Designing a minibinder against a bacterial cupredoxin-like domain

This site on a bacterial EfeO-type cupredoxin-like domain-containing protein poses a mixed chemical problem. Its strands and loops expose greasy side chains, charged side chains and polar backbone close together, and a partner that displaces water there must accommodate them all. Every structure here is computed, and every verdict on binding comes from a prediction of the interface, not a measurement.

Target: MVKTGLSVLLLGLSALAGAADYITNASEIVGKTNWETMETVRVTIGEQGDKLFYKPSDLRFKAGQPYKLELVNKGKKKHYFTAESFFRNIATRKVQSDKDGEIKAPYFLALEVMPKGGKLDLYFVPVTPGEYQVICTIDDHVDRGMHGTLTIEP

Starting binder, 91 residues: MEVELASPDGSVRFRLRLFPDGRVEVSDIEEGPAPTYEAAAISPEEAAALAERGEADPNATVTEVRLRGRIVTIIIRDGQVVIVESPDPDQ

Structure prediction before any mutation:
């Protein structure tokens, strides 16, 4: 019987797909979310002397709550918001710049925020509770203070 | 603006850059000089169908960029990059 040999194996092969490292149903989560309840959280990225910072550097989010994270770089140099583990554990709606447009992708690894008032907005729903790290990957910026913690609470 | 993204299995990491003049550049972060890709123009219906097929494929990454009345769709599968563009029907 062809189904017993090939069709069953094909169904078994689809079940052998590896575990996903990211939220694979982001579109469903985003689509079911009431975005009128969205909270806005602002992070200022900046420089003071030789110190670099995200302010605040410790951000807490509630799983299931929609957010707009506004990243504003008031410093003189570009900086990254690199948070691979965090991005893998949220359902991302989009990243938007008023000047450049919007990007929708399954997940991101890093966002570049341009200096002198450059702004990016991340629209998302946190999914998996945990503590995640964010860093700037440029040169020694982490060592100069540009790092933080992103916590998703149940 | 610039973002960094990865293929579903993490094996291809790429940088997506948007420019004020409307250009979109895609480069491979870890391979040598990354090419600037040229987008092929397609209809909005073809773009939607392509995106739906890519989103259903667990081995593909579908990225959509909306800017200046256009949708640019970037599909990465098996190390191959397909870039298409179409009018934004919501504009």
């Amino acid at each position: 019987m062809v189904k017993t040999g090939l069709s069953v194996l094909l169904l078994g092969l689809s079940a052998l797909a590896g575990a996903a490292d990211y939220i694979t149903n982001a579109s469903e989560i985003v689509g079911k979310t009431n975005w009128e309840t969205m909270e806005t959280v602002r992070v200022t990225i900046g420089e003071q002397g030789d110190k670099l910072f995200y302010k605040p550097s410790d951000l807490r989010f509630k799983a299931g709550q929609p957010y707009k994270l506004e990243l504003v770089n008031k410093g003189k140099k570009k900086h990254y918001f690199t948070a691979e583990s965090f991005f893998r554990n949220i359902a991302t709606r989009k990243v938007q710049s008023d000047k450049d447009g919007e990007i929708k992708a399954p997940y991101f690894l890093a966002l570049e925020v341009m200096p002198k008032g450059g702004k990016l907005d991340l629209y998302f729903v946190p999914v998996t509770p945990g503590e995640y790290q964010v860093i700037c990957t440029i040169d020694d910026h982490v060592d100069r203070g540009m790092h933080g913690t992103l916590t998703i609470e149940p | 603006m610039e973002v960094e993204l990865a293929s579903p299995d993490g094996s291809v990491r790429f940088r997506l850059r948007l420019f004020p003049d409307g250009r979109v550049e895609v480069s491979d972060i870890e391979e040598g000089p990354a090419p600037t890709y040229e987008a092929a123009a397609i209809s909005p219906e073809e773009a939607a169908a392509l995106a739906e097929r890519g989103e259903a494929d667990p081995n593909a990454t579908v990225t959509e960029v909306r800017l200046r009345g256009r949708i640019v769709t970037i599909i990465i599968r098996d190390g191959q990059v397909v870039i298409v563009e179409s009018p934004d029907p919501d504009q």

At the start, the binder's first strand pairs with the target's backbone at Leu109, Ala110 and Glu112, and its fourth strand pairs at Glu102 and Lys104. Each round mutates the binder and compares it with the template, the best design so far.

Round 1. Ala6 to Arg with Tyr37 to Phe is computed to be neutral, so the template stays. Ala6 rests against the target's Tyr107 and Leu109, whereas Arg6 finds no lasting partner, and position 37 has none in either form. The binder adopts a different pose, so the tie need not mean that the alanine's contacts are dispensable.

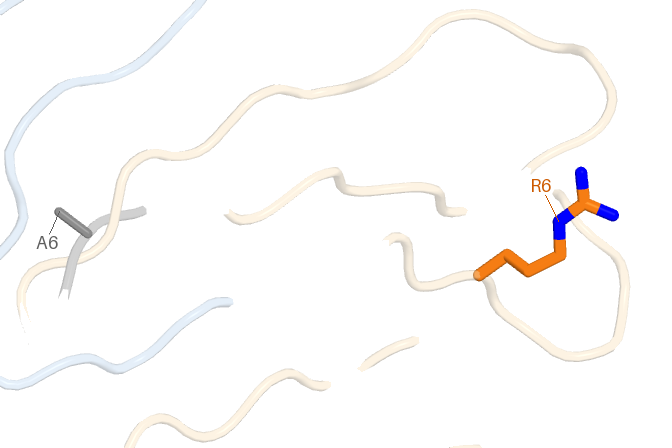
Ala6 to Arg, with the old binder laid onto the new pose and no target residue near enough to draw; close-ups show old side chains in gray, new ones in orange and target residues in blue. The close-ups each come from a single predicted structure, whose polar contacts are dashed; the text follows the consensus of the predictions, so the two can differ.

Round 2. Glu2 to Arg is expected to make little difference and is not kept. Arginine turns a like-charge encounter with the target's Glu112 into a salt bridge while preserving the backbone pairing. However, it loses the hydrogen bond to the target's Tyr80 and approaches the positive Lys78. These effects may cancel as the pose shifts.

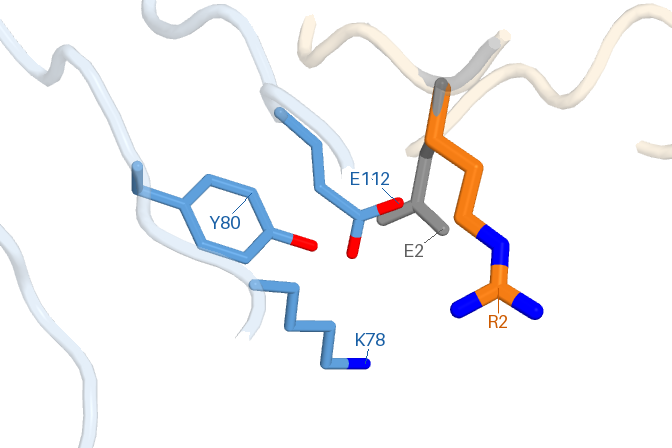
Glu2 to Arg, with the target's Lys78, Tyr80 and Glu112.

Round 3. Ser7 to Phe is computed to be unfavorable and is dropped. This loop serine only grazes the target's Tyr107. With phenylalanine, the pose shifts and a backbone hydrogen bond to Tyr107 forms, but the ring finds no steady packing. The contacts do not explain the decline.

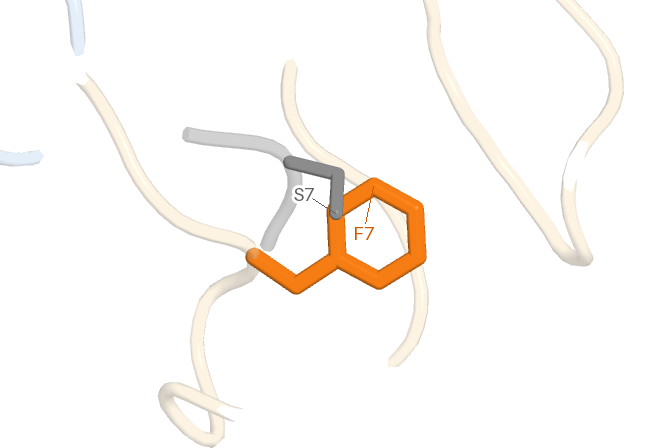
Ser7 to Phe, with no target residue close enough to show.

Round 4. Thr63 to Trp is expected to hurt, leaving the template unchanged. Threonine on the fourth strand sits against the target's small Ala105, while tryptophan lies against Tyr107 instead. Binder Ala6 gains backbone pairing, but Leu16 leaves the target's Ile103 and Thr61 leaves its Pro106. The bulky ring probably displaces the neighboring packing.

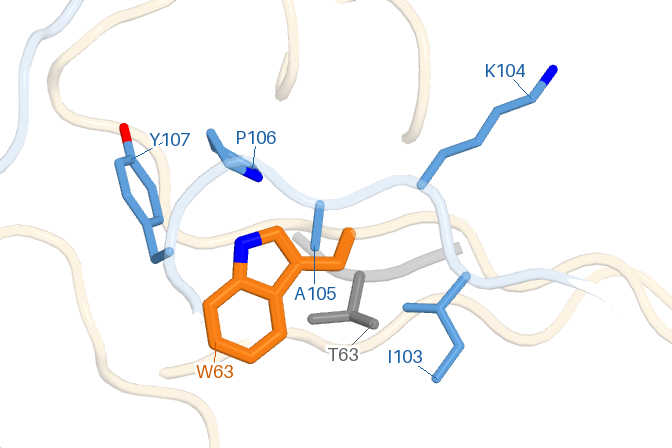
Thr63 to Trp, beside the target's Ile103 through Tyr107.

Round 5. Together, Leu5 to Lys, Leu16 to Asp and Glu64 to Met are computed to be strongly unfavorable and are discarded. In the template, Leu5 covers the target's Phe108, Leu16 meets its Ile103, and Glu64 pairs through the backbone with its Lys104. The variant cannot be placed with confidence. Putting charges against greasy surface is a plausible cause, since they must shed water without compensation, but no mutation is isolated.

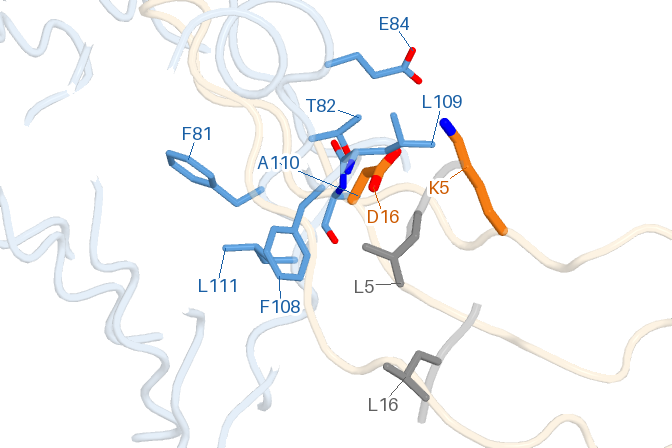
Leu5 to Lys and Leu16 to Asp, laid onto the earlier pose, with target residues including Phe108, Leu109 and Leu111.

Round 6. The combination of Ser7 to Val, Arg13 to Lys and Arg66 to His is expected to hurt and is set aside. In a different pose, Val7 loses serine's faint touch on the target's Tyr107. Lys13 retains neither arginine's salt bridge to the target's Glu84 nor its packing against Leu109. His66 keeps backbone pairing and packing with the target's Glu102, but not the salt bridge. The lost charge pairs may matter, though the mutations cannot be separated.

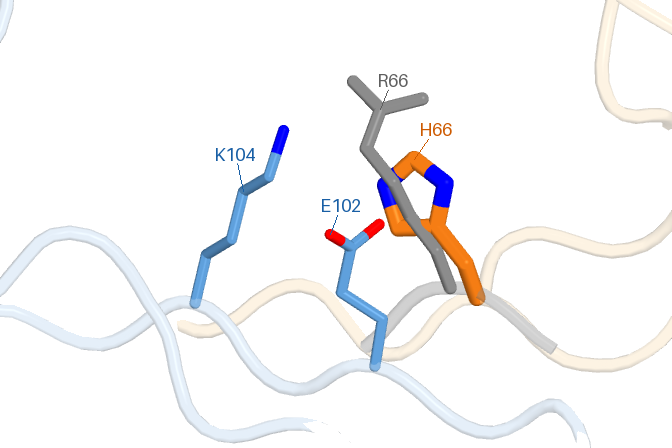
Arg66 to His, with the target's Glu102 and Lys104.

Round 7. Leu16 to Phe proves unfavorable in the computation, and leucine stays. Both side chains on this second strand reach the target's Ile103. With the ring, however, the pose shifts, and binder Met1, Val3 and Ala6 lose packing with the target's Val95, Leu111 and Tyr107, respectively. Shape seems to matter here as well as greasiness.

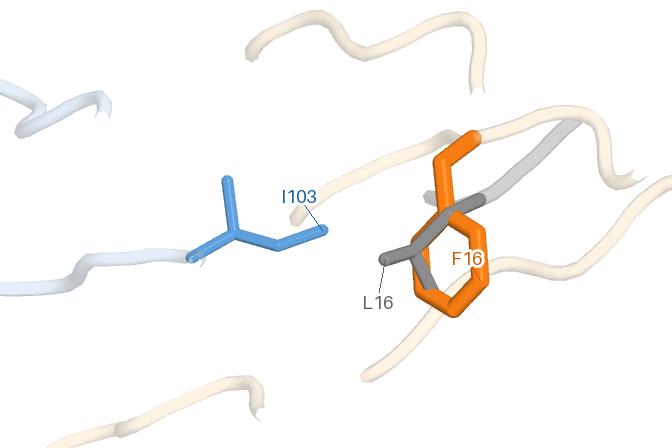
Leu16 to Phe, against the target's Ile103.

Round 8. Phe19 to Tyr with Glu30 to Asn is computed to be favorable, and both enter the template. Position 19 only brushes the target's Asp100 before and after, and position 30 has no steady partner. Elsewhere, binder Glu4 gains packing with the target's Leu109, and Ala6 trades packing on Tyr107 for backbone pairing with it and contact with Tyr22. Binder Thr61 leaves the target's Pro106. Any benefit looks indirect, and similar first-strand gains also accompany the decline in round 4.

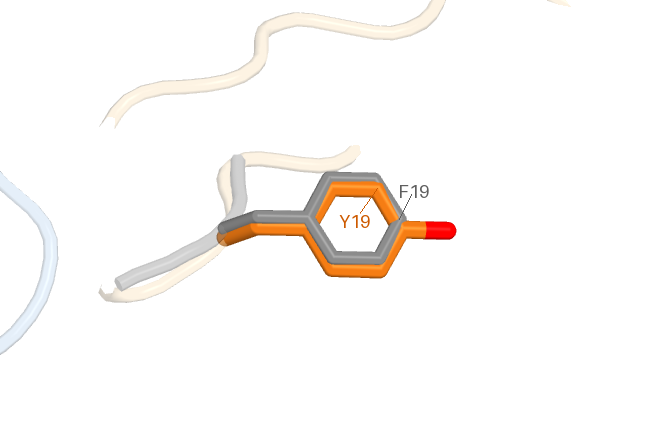
Phe19 to Tyr, with no target residue within drawing range.

Round 9. Met1 to Tyr is expected to hurt, so methionine remains. It nestles among the target's Val95, Ser97, Asp100, Ile103 and Leu120. Tyrosine keeps most of these neighbors but loses Val95, and a hydrogen bond to the target's Gly101 backbone replaces the one with Asp100. Binder Leu18 also leaves that aspartate, although Leu67 moves in. A flexible chain probably fits this spot better than a rigid ring.

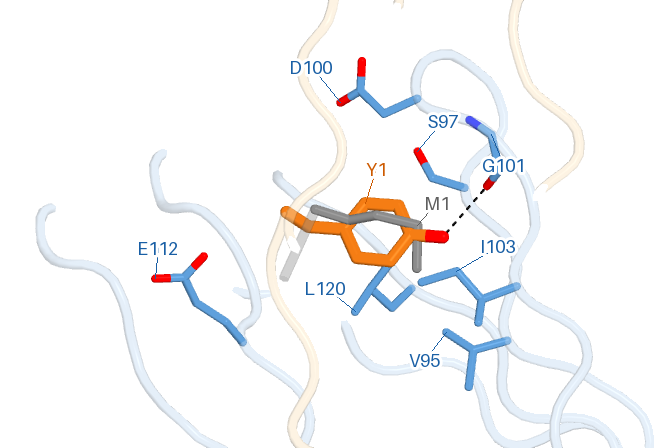
Met1 to Tyr, among target residues including Val95, Gly101, Ile103 and Leu120.

Round 10. Leu5 to Asp, Gly32 to Ala and Ile71 to Val are jointly computed to be unfavorable, and none is kept. Aspartate merely skims the target's Phe108 and its neighbors, where leucine makes firm contact. Binder Ala6 and Pro8 lose backbone pairing with the target's Tyr107 and Tyr22. Positions 32 and 71 have no steady partners, so the charge at position 5 is the likeliest cause, consistent with round 5.

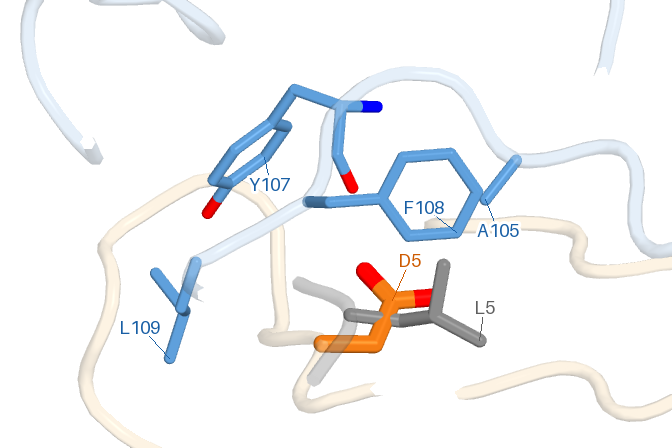
Leu5 to Asp, with the target's Ala105, Tyr107, Phe108 and Leu109.

Round 11. Combining Val3 to Gly, Gly10 to Arg and Thr63 to Ile is expected to hurt, and the template holds. Glycine gives up valine's packing against the target's Ile103, Phe108 and Leu111. Arg10, replacing a loop residue with hardly any contact, reaches the target's Tyr22 and forms a salt bridge with Glu84, though near the positive Arg88. Ile63 still meets the target's Ala105. The lost valine may outweigh the new charge pair.

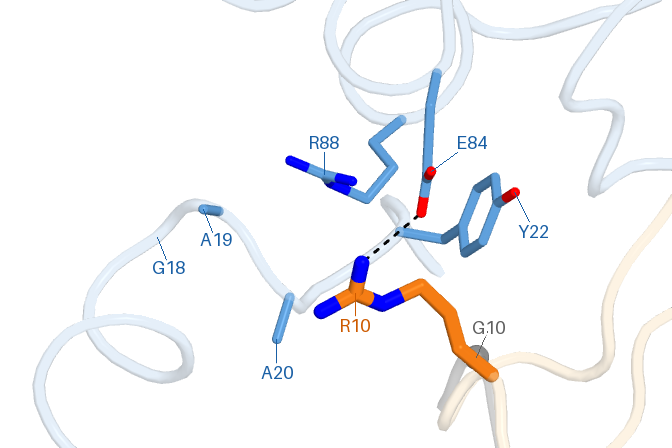
Gly10 to Arg, with target residues including Tyr22, Glu84 and Arg88.

Round 12. Asp9 to Tyr, Glu31 to Gly and Glu55 to Arg together are expected to help, giving a new template. Asp9 grazes the target's Ala20 and Asp21, and Tyr9 only the latter. Positions 31 and 55 make no lasting contact. As the pose shifts, binder Thr61 regains the target's Pro106, while Pro8 loses backbone pairing with its Tyr22. Removing an acid near another acid may help, but the contacts leave the gain largely unexplained.

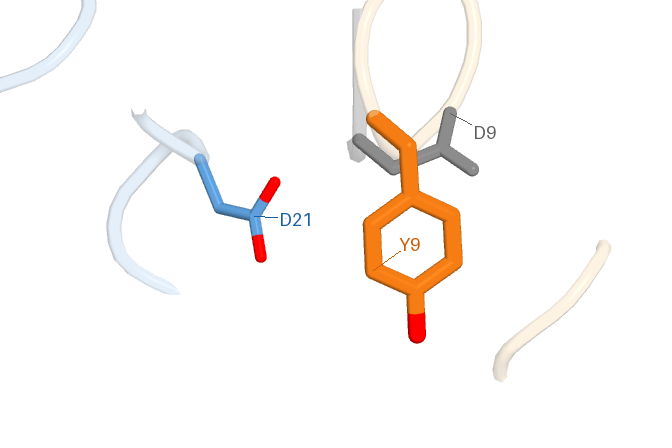
Asp9 to Tyr near the target's Asp21, with the old binder laid onto the new pose.

Round 13. Pro8 to Arg is computed to be favorable and is carried forward. Proline in this loop leans on the target's Tyr107. Arginine preserves that contact and also reaches the target's Thr24. No salt bridge appears, so the benefit probably comes from the longer chain covering more surface.

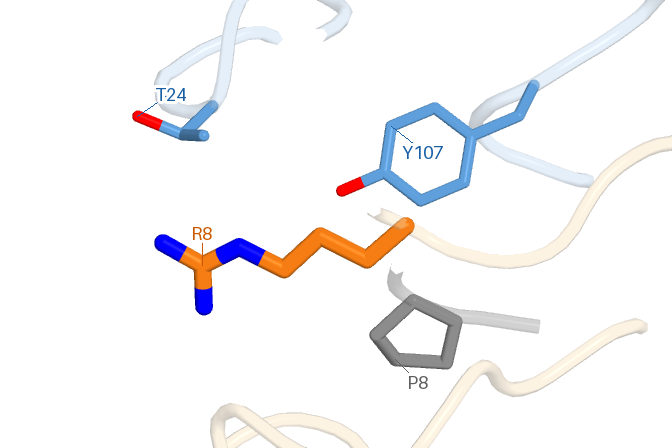
Pro8 to Arg, with the target's Thr24 and Tyr107.

Round 14. Glu85 to Ile is expected to hurt and is not adopted. Neither residue on this sixth strand steadily touches the target. The pose shifts and binder Leu67 meets the target's Asp100, which does not account for the outcome.

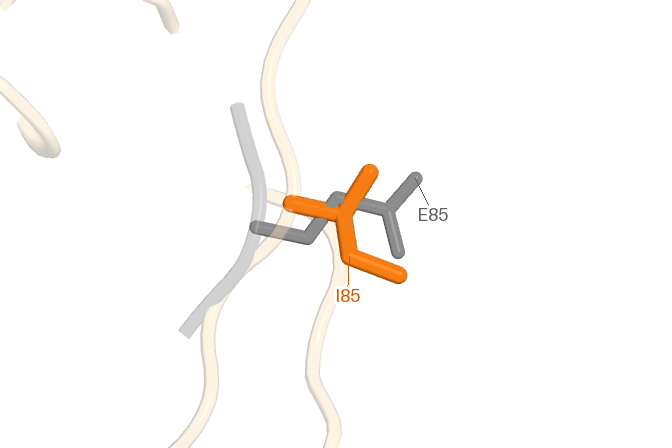
Glu85 to Ile, with no target residue near enough to appear.

Round 15. Thr36 to Asn is computed to be roughly neutral, and threonine is retained. The pose shifts, but this loop position has no steady target partner either way, consistent with the lack of effect.

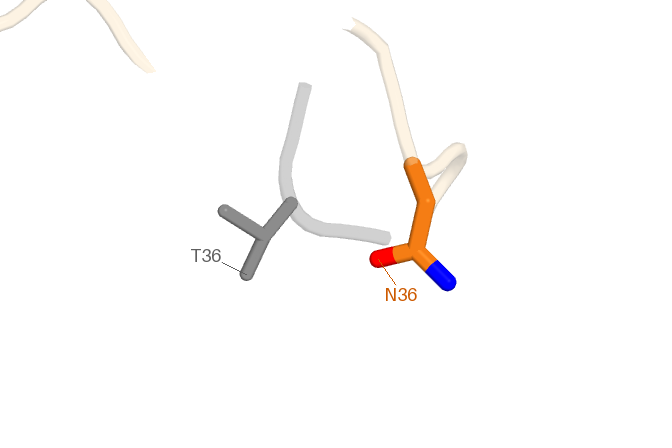
Thr36 to Asn, with the old binder laid onto the new pose and no target residue close enough to draw.

The best design is the template from round 13, which carries the mutations of rounds 8, 12 and 13. Its interface is confidently modelled and predicted to be far better than the starting one.

Final binder: MEVELASRYGSVRFRLRLYPDGRVEVSDINGGPAPTYEAAAISPEEAAALAERGRADPNATVTEVRLRGRIVTIIIRDGQVVIVESPDPDQ

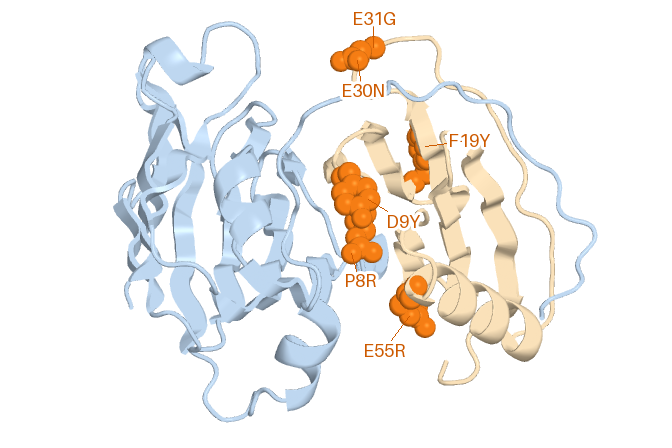
The final complex, with the target in pale blue, the binder in pale orange and side chains that differ from the start as orange spheres.

The predictions favor a binder that pairs with the target's backbone through positions 2, 4, 6, 64 and 66 and covers the greasy surface around the target's Ile103 and Phe108. They prefer flexible methionine at binder position 1, leucine at 16 and compact threonine at 63, since aromatic replacements are expected to hurt at each. Hydrophobic Val3 and Leu5 also appear important, although the evidence comes from combined mutations.

Around that core, the predictions favor a long arginine at binder position 8, reaching the target's Thr24 and Tyr107, and tentatively support keeping Arg13 and Arg66 opposite its Glu84 and Glu102. Position 2 tolerates either charge. They argue against putting charges on the greasy patch, stripping away its packing, or assuming that an added salt bridge will improve predicted binding.